Designing an antibody against a Sphingobacterium ferric uptake regulator family protein

The target is a ferric uptake regulator family protein from Sphingobacterium: MRYNKTQQAILSVLEARAQPIYADDIFMQLNTVTKCHSYAAIYRNIQVLCEEGIIIAEKSTTARRKTLQIVHQK

The starting antibody Fv, numbered sequentially along its heavy (H:) and light (L:) chains: VH: EVQLVESGAEVKKPGASVKVSCKASGYQFGFGAMHWVRQAPGQRLEWMGWIQIYDGTTKYSQKFQDRVTITRDTSASTAYMELSSLRSEDTAIYYCARDEGDYDFTTMVIESLVADYWGQGTLVTVSS VL: QSALTQPASVSGSPGQSITISCTGTSSDIGGGYDVSWFQQHPGKAPKLMLYDNSKRPSGVSSRFSGSKSGNTASLTISGLQAEDEADYYCSSDASSNKLVFGGGTKLTVL

Predicted structure:
Amino acid sequence: MRYNKTQQAILSVLEARAQPIYADDIFMQLNTVTKCHSYAAIYRNIQVLCEEGIIIAEKSTTARRKTLQIVHQK
Amino acid sequence: EVQLVESGAEVKKPGASVKVSCKASGYQFGFGAMHWVRQAPGQRLEWMGWIQIYDGTTKYSQKFQDRVTITRDTSASTAYMELSSLRSEDTAIYYCARDEGDYDFTTMVIESLVADYWGQGTLVTVSS
Amino acid sequence: QSALTQPASVSGSPGQSITISCTGTSSDIGGGYDVSWFQQHPGKAPKLMLYDNSKRPSGVSSRFSGSKSGNTASLTISGLQAEDEADYYCSSDASSNKLVFGGGTKLTVL
């Protein structure tokens, strides 16, 4: 499956992290240098990647928001 | 630290409208939601509605749906509540309260609603 | 929309434990929806004490605990202290993606 630019950017952030992270962490990292990703665009692409089983959202023990991480590492 | 700072007290006449602002800081405003809750003197907390910040989706209490409008300005990290056709019984303290945003990434709606941080409250007095 | 039912008042002496009940319907607590509890001192905004029925936010004393069974949630305060004197509100999610509050309980520490 081919990923769009936003999906590739999200996956790159997640691949660089050893720990599951929140959607706002992804937004902050992607928009720190270039403010080109809206909240809605980030959330829509997280939804697609979750639906396809590429990333997973799980309950956090420390916050009410869910954490995100990649599922399909080969 | 999470902070919610509401606009100052208002005195209004019956039939007027009021718009209360709630400026957020200490977190990423665009990922949460904002509740509006009021409390008349000596009365219970009364939920008015909420807004999902990232897309502006609102849900209102049936009691207020004809008179309340909740909006946000993401660039200003500010939520607003406007109540129209004011009556004396609308005299109350109006609170904004943050919801951290426990999204269901299948539906993109916050499923578990928790008002975790509250503004200081805005007294709105409606008198003739 | 219905409010959740709480006793109007409860009282206890310092060091005792007290419990405040919060009863709803099948459209909220009884439907498996989660309960939060708030403490409100006079002239102050409410403060979240418990969420998800029994979880404490950071900085909230372990003297505060919660449970839920059927249509009823409970807040228990152990080792009662004078500063616990306040109004306590429960809230529940509702099936229509709305929030519902209880009528509030005045806790008096004698």

All structures and binding changes here were computed, not measured in the lab.

H:G30L and H:D104Y, placed together in the starting design, were predicted to be unfavorable to binding. H:G30 in CDR-H1 had grazed target Y39 and Y43, while H:D104 in CDR-H3 had grazed target K66. The variant could not be docked reliably. Leucine may have crowded a spot that suited glycine, or the charge near the lysine may have been missed. The starting design stayed as the baseline.

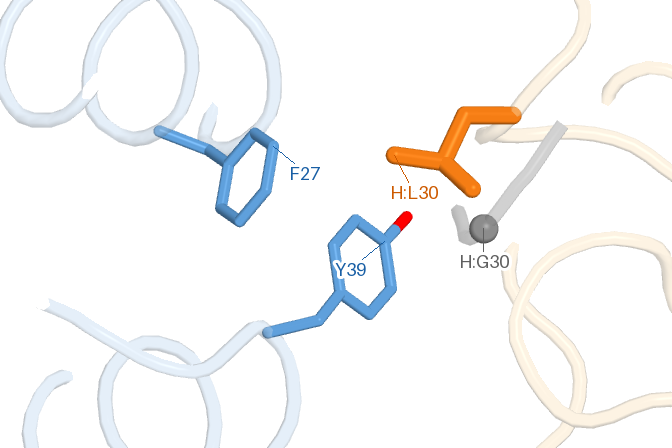
H:G30L near target F27 and Y39, with the old side chain in gray, the new one in orange and target residues in blue. Dashes in these pictures mark polar contacts in a single prediction; some don't hold up in repeat predictions, and the text doesn't count them.

The H:E100I and H:L113A mutations, both in CDR-H3, compromised predicted affinity. H:E100 had rested against target R65 and formed a salt bridge with it, whereas H:L113 only brushed target R64. Isoleucine cannot pair with arginine's charge, which makes it the likelier culprit, but the mutations were not separated and no dependable structure emerged. Neither was kept.

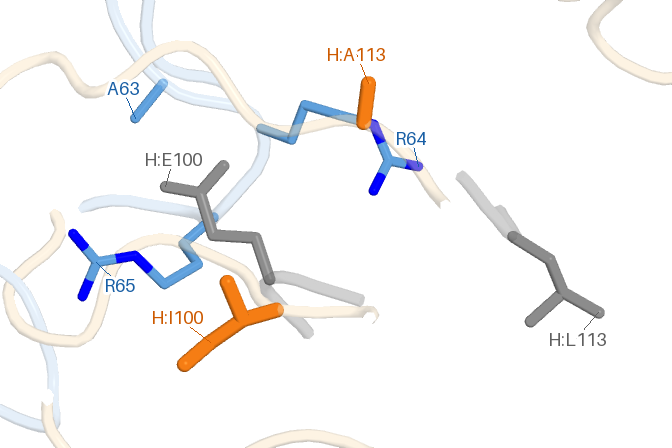
H:E100I and H:L113A, overlaid on the earlier design's pose, with target A63, R64 and R65.

Following H:F29R in CDR-H1, the modelled complex showed improved binding. The phenylalanine had made no consistent target contact, and the arginine only skimmed target D24 and Y39. More happened around it. H:G30 gained a backbone hydrogen bond to target D24, and H:D102 gained one to the backbone of target R64. H:F31 left target A23 and F27 and picked up R65, while H:Q28 left target M28. The benefit may have come from the loop resettling, helped by a positive charge near D24. This variant became the baseline.

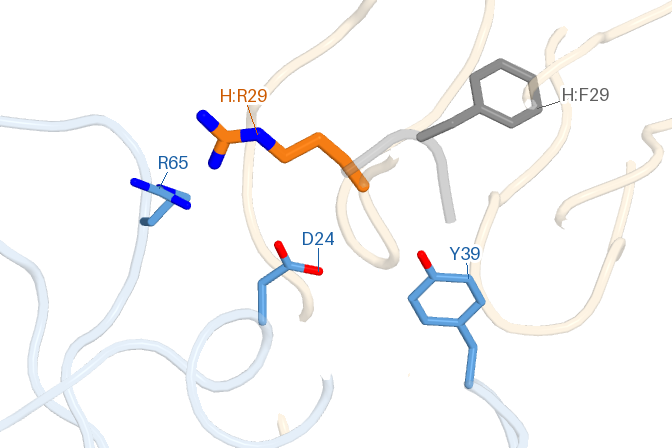
H:F29R with target D24, Y39 and R65.

When H:G30Y and H:M108W were computed against that baseline, the outcome was strongly negative for binding. H:G30 had supplied the backbone bond to target D24, and H:M108 in CDR-H3 had lain against Y43 and Q47 on a target helix. Large, rigid rings may not have fitted where a glycine and a flexible methionine did, though the complex was too uncertain to show a clash. Both were dropped.

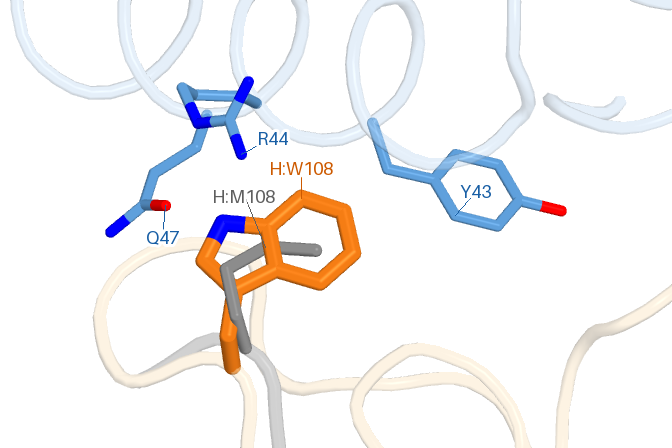
H:M108W with target Y43, R44 and Q47.

In comparison to the baseline, the binder carrying H:D55E showed a large loss of predicted affinity. This CDR-H2 aspartate had made only glancing contact with target R44. Glutamate keeps the charge and adds just one methylene, yet the variant had no well-defined binding mode. The contacts did not explain the size of the loss, and the aspartate stayed.

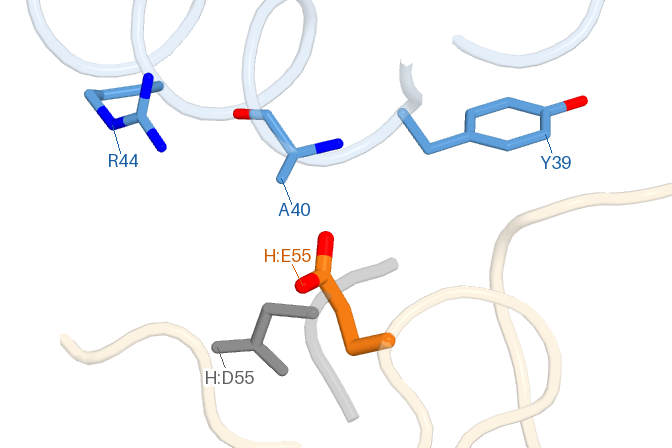
H:D55E with target Y39, A40 and R44.

It seemed from the predictions that H:F105W and H:E111Q, placed in the baseline's CDR-H3, were unfavorable to binding. H:F105 had nestled among target Y43, I46, A57 and K66, where a helix meets the strands, and H:E111 had formed a salt bridge with that same lysine. Tryptophan may have been too wide for the site, and glutamine removed the charge. With the variant's placement unresolved, either could have been responsible, and both were discarded.

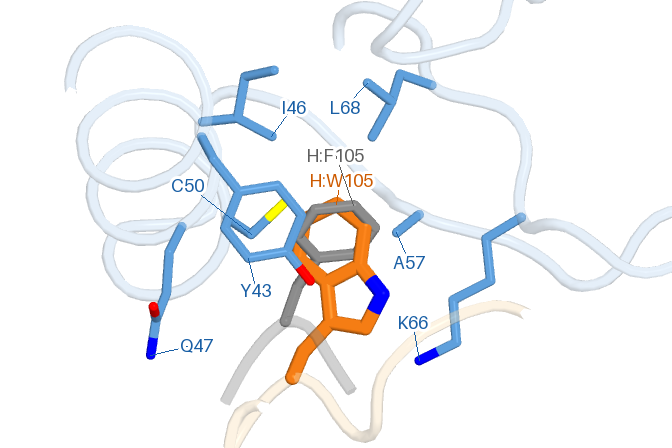
H:F105W with target Y43, I46, A57, K66 and neighboring residues.

The H:F31H and L:Y51R mutations severely compromised modelled affinity. H:F31 in CDR-H1 had leaned on target D24 and R65, and the framework residue L:Y51 on target R64. The new contacts could not be established, but histidine offers less hydrophobic surface, and an arginine facing R64 would probably be repelled. The baseline was unchanged.

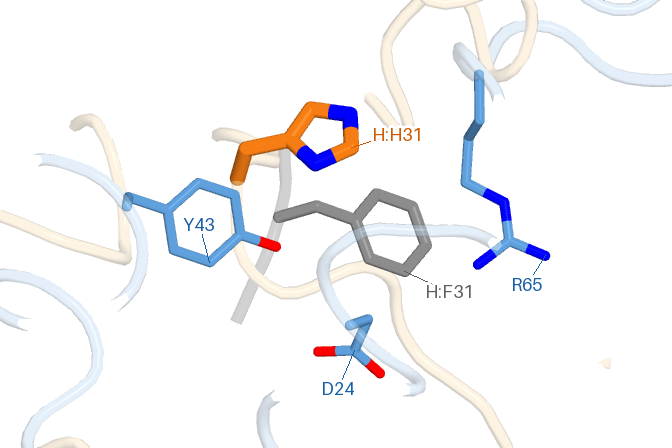
H:F31H, overlaid on the earlier design's pose, with target D24, Y43 and R65.

Following H:Q28N and H:D102Q, the complex showed badly impaired binding in the prediction. H:Q28 in CDR-H1 had touched target Y39. H:D102 in CDR-H3 had been more deeply involved, lying against target R65 and K66 and hydrogen bonding to the backbones of R64 and K66. A longer, neutral side chain plausibly suited this basic stretch less well, although no trustworthy structure was available to confirm it. The pair was set aside.

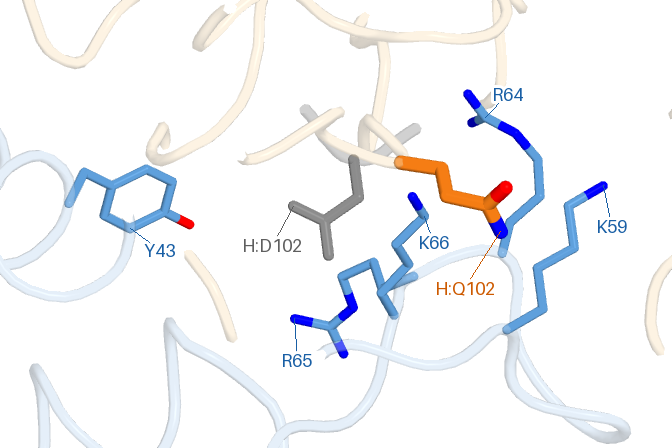
H:D102Q with target Y43, K59, R64, R65 and K66.

Computed against the baseline, H:Y103I with H:F105Y in CDR-H3 came out positive for binding. Isoleucine kept H:Y103's packing against target Y43, though a backbone hydrogen bond to target K66 disappeared. H:Y105 sat among target Y43, I46, A57 and K66, just as the phenylalanine had. Both may have fitted this largely nonpolar surface more snugly, but the contacts gave no clear reason for the gain. They were carried forward together as the new baseline.

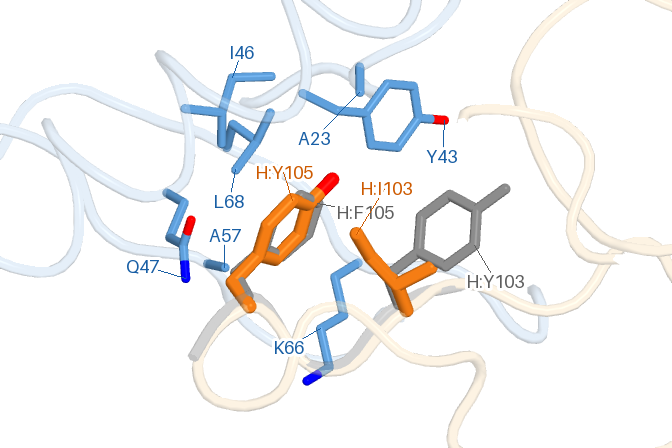
H:Y103I and H:F105Y with target Y43, I46, A57, K66 and neighboring residues.

Relative to that baseline, the binder carrying H:F31R and H:S112N showed a large gain in predicted affinity. H:F31 had by then been resting only on target D24. The arginine formed a salt bridge with it and also reached target Y39 and R65, despite the latter's like charge. In CDR-H3, H:N112 kept the serine's backbone hydrogen bond to target R64. Meanwhile H:D102 lost its backbone bond to R64 and gained a hydrogen bond to target Y43. The new salt bridge was the most apparent explanation, but neither mutation was tested alone. Both joined the baseline.

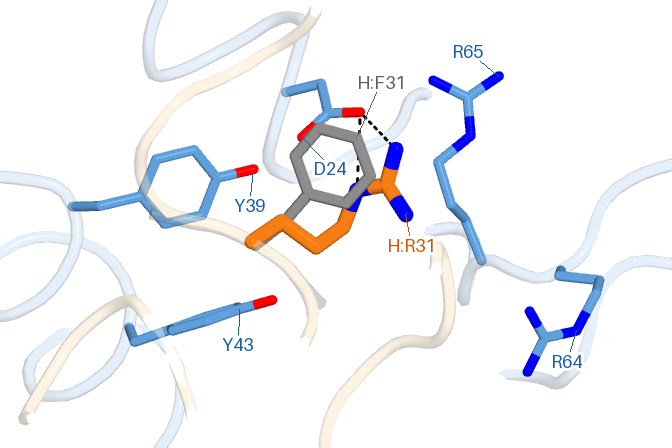
H:F31R with target D24, Y39, Y43, R64 and R65.

H:Q28Y, when placed in the baseline, appeared inconsequential for modelled binding. The glutamine had come to make only marginal contact with target F27, and the tyrosine found no lasting partner. A position at the rim of the interface probably had little to gain or lose, and the glutamine was retained.

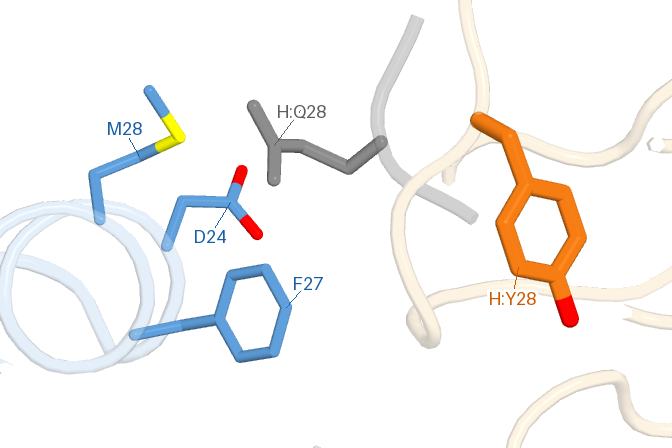
H:Q28Y with target D24, F27 and M28.

The H:I103T mutation sharply reduced predicted affinity. Threonine still lay against target Y43, as isoleucine had. Both are beta-branched, but threonine is smaller and carries a hydroxyl, so it probably covered the aromatic ring less effectively. Isoleucine stayed.

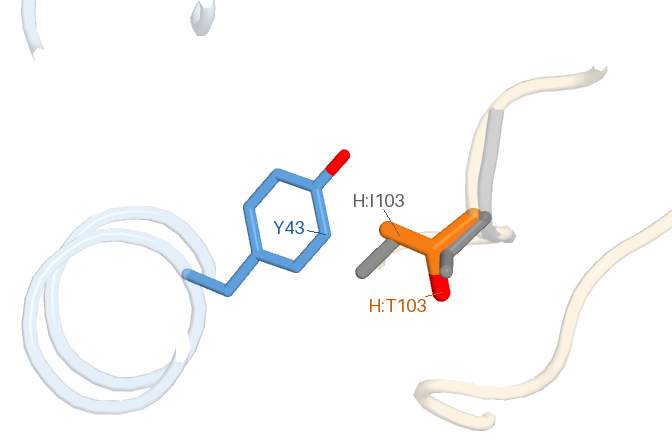
H:I103T with target Y43.

Following H:D116N and L:D34L, the computed complex showed greatly impaired binding. H:D116 in CDR-H3 had formed a salt bridge with target R64, which asparagine reduced to a hydrogen bond. L:D34 in CDR-L1 had just reached target K59, while leucine made no persistent contact. Each mutation removed a negative charge near a basic target residue, which likely explained the loss, and neither was adopted.

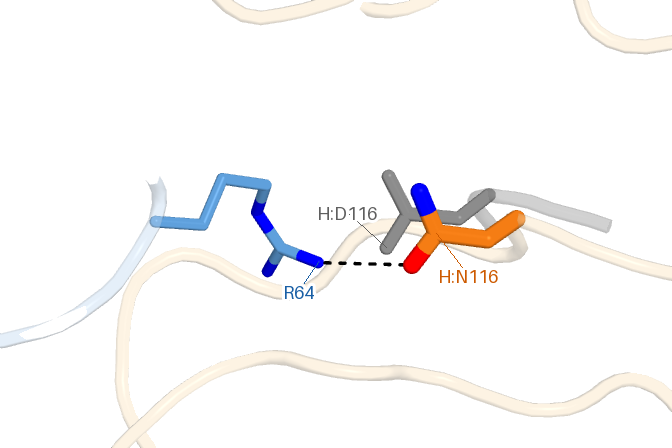
H:D116N with target R64.

For H:D102N with H:Y105R, the computed outcome against the baseline was strongly negative for binding. H:D102 had touched target R65 and hydrogen bonded to Y43 and the K66 backbone. H:Y105 had contacted target Y43, I46, Q47, A57 and K66, with a backbone bond to Q47. The variant did not settle into a credible complex. Removing an acid and adding an arginine near K66 probably worsened the charge balance, besides sacrificing the ring. Both were left out.

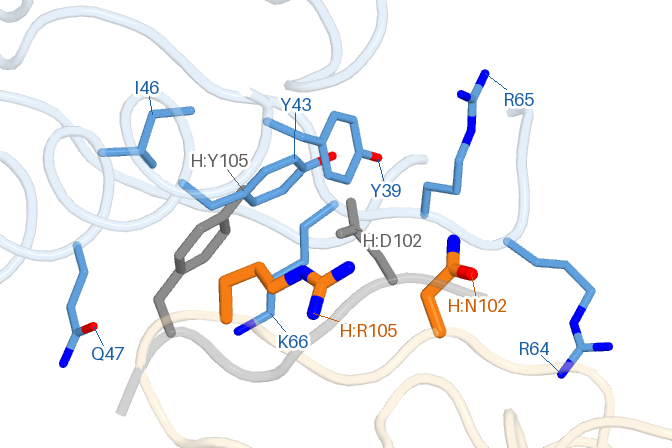
H:D102N and H:Y105R with target Y43, I46, Q47, R64, R65 and K66.

Compared with the baseline, the binder carrying H:I103Q showed a steep loss of expected affinity. Glutamine remained against target Y43, but H:D102 lost its hydrogen bond to that residue, H:Y105 lost its packing on it, and H:R31 left target Y39. A new backbone bond from H:T106 to target Q47 did not compensate. Together with the threonine result, this suggested that the position needed a substantial hydrophobic side chain, so isoleucine remained.

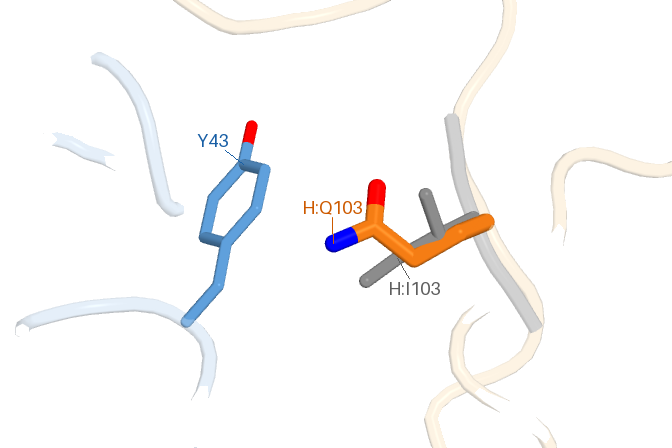
H:I103Q with target Y43.

The best design carried H:F29R, H:F31R, H:Y103I, H:F105Y and H:S112N. Its interface was modelled with confidence, and its predicted binding was far better than at the start.

The final sequence: VH: EVQLVESGAEVKKPGASVKVSCKASGYQRGRGAMHWVRQAPGQRLEWMGWIQIYDGTTKYSQKFQDRVTITRDTSASTAYMELSSLRSEDTAIYYCARDEGDIDYTTMVIENLVADYWGQGTLVTVSS VL: QSALTQPASVSGSPGQSITISCTGTSSDIGGGYDVSWFQQHPGKAPKLMLYDNSKRPSGVSSRFSGSKSGNTASLTISGLQAEDEADYYCSSDASSNKLVFGGGTKLTVL

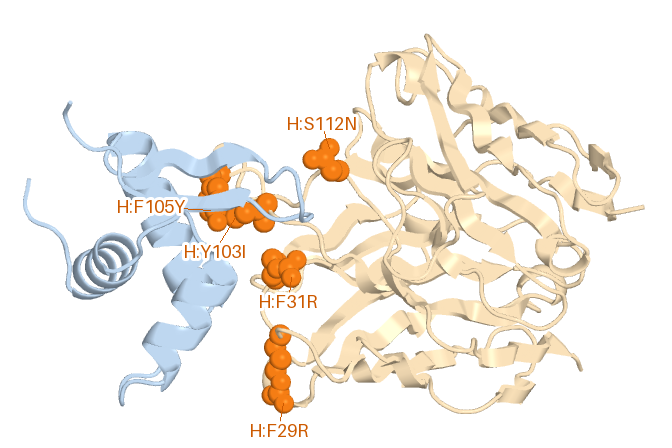
The final complex, with the target in pale blue, the binder in pale orange and side chains that differ from the start as orange spheres.

Overall, the predictions favored hydrophobic cover around target Y43. H:I103 supplied it alongside H:Y54 and H:M108, while the ring of H:Y105 extended it to target I46 and A57. They also favored complementary charges, with H:D99 and H:D116 at target R64, H:E111 at K66 and H:R31 at D24. H:D102 linked Y43 to the K66 backbone, and H:N112, H:V114 and L:Y51 further held R64. On the binder's periphery, they preferred arginine to phenylalanine at H:29.

The clearest things to avoid, judging by single-mutation predictions, were threonine or glutamine at H:103 and glutamate at H:55. Paired mutations argued more tentatively against bulk at H:30 or H:108, tryptophan or arginine at H:105, and removing acids or adding positive charge opposite the target's R64–K66 stretch.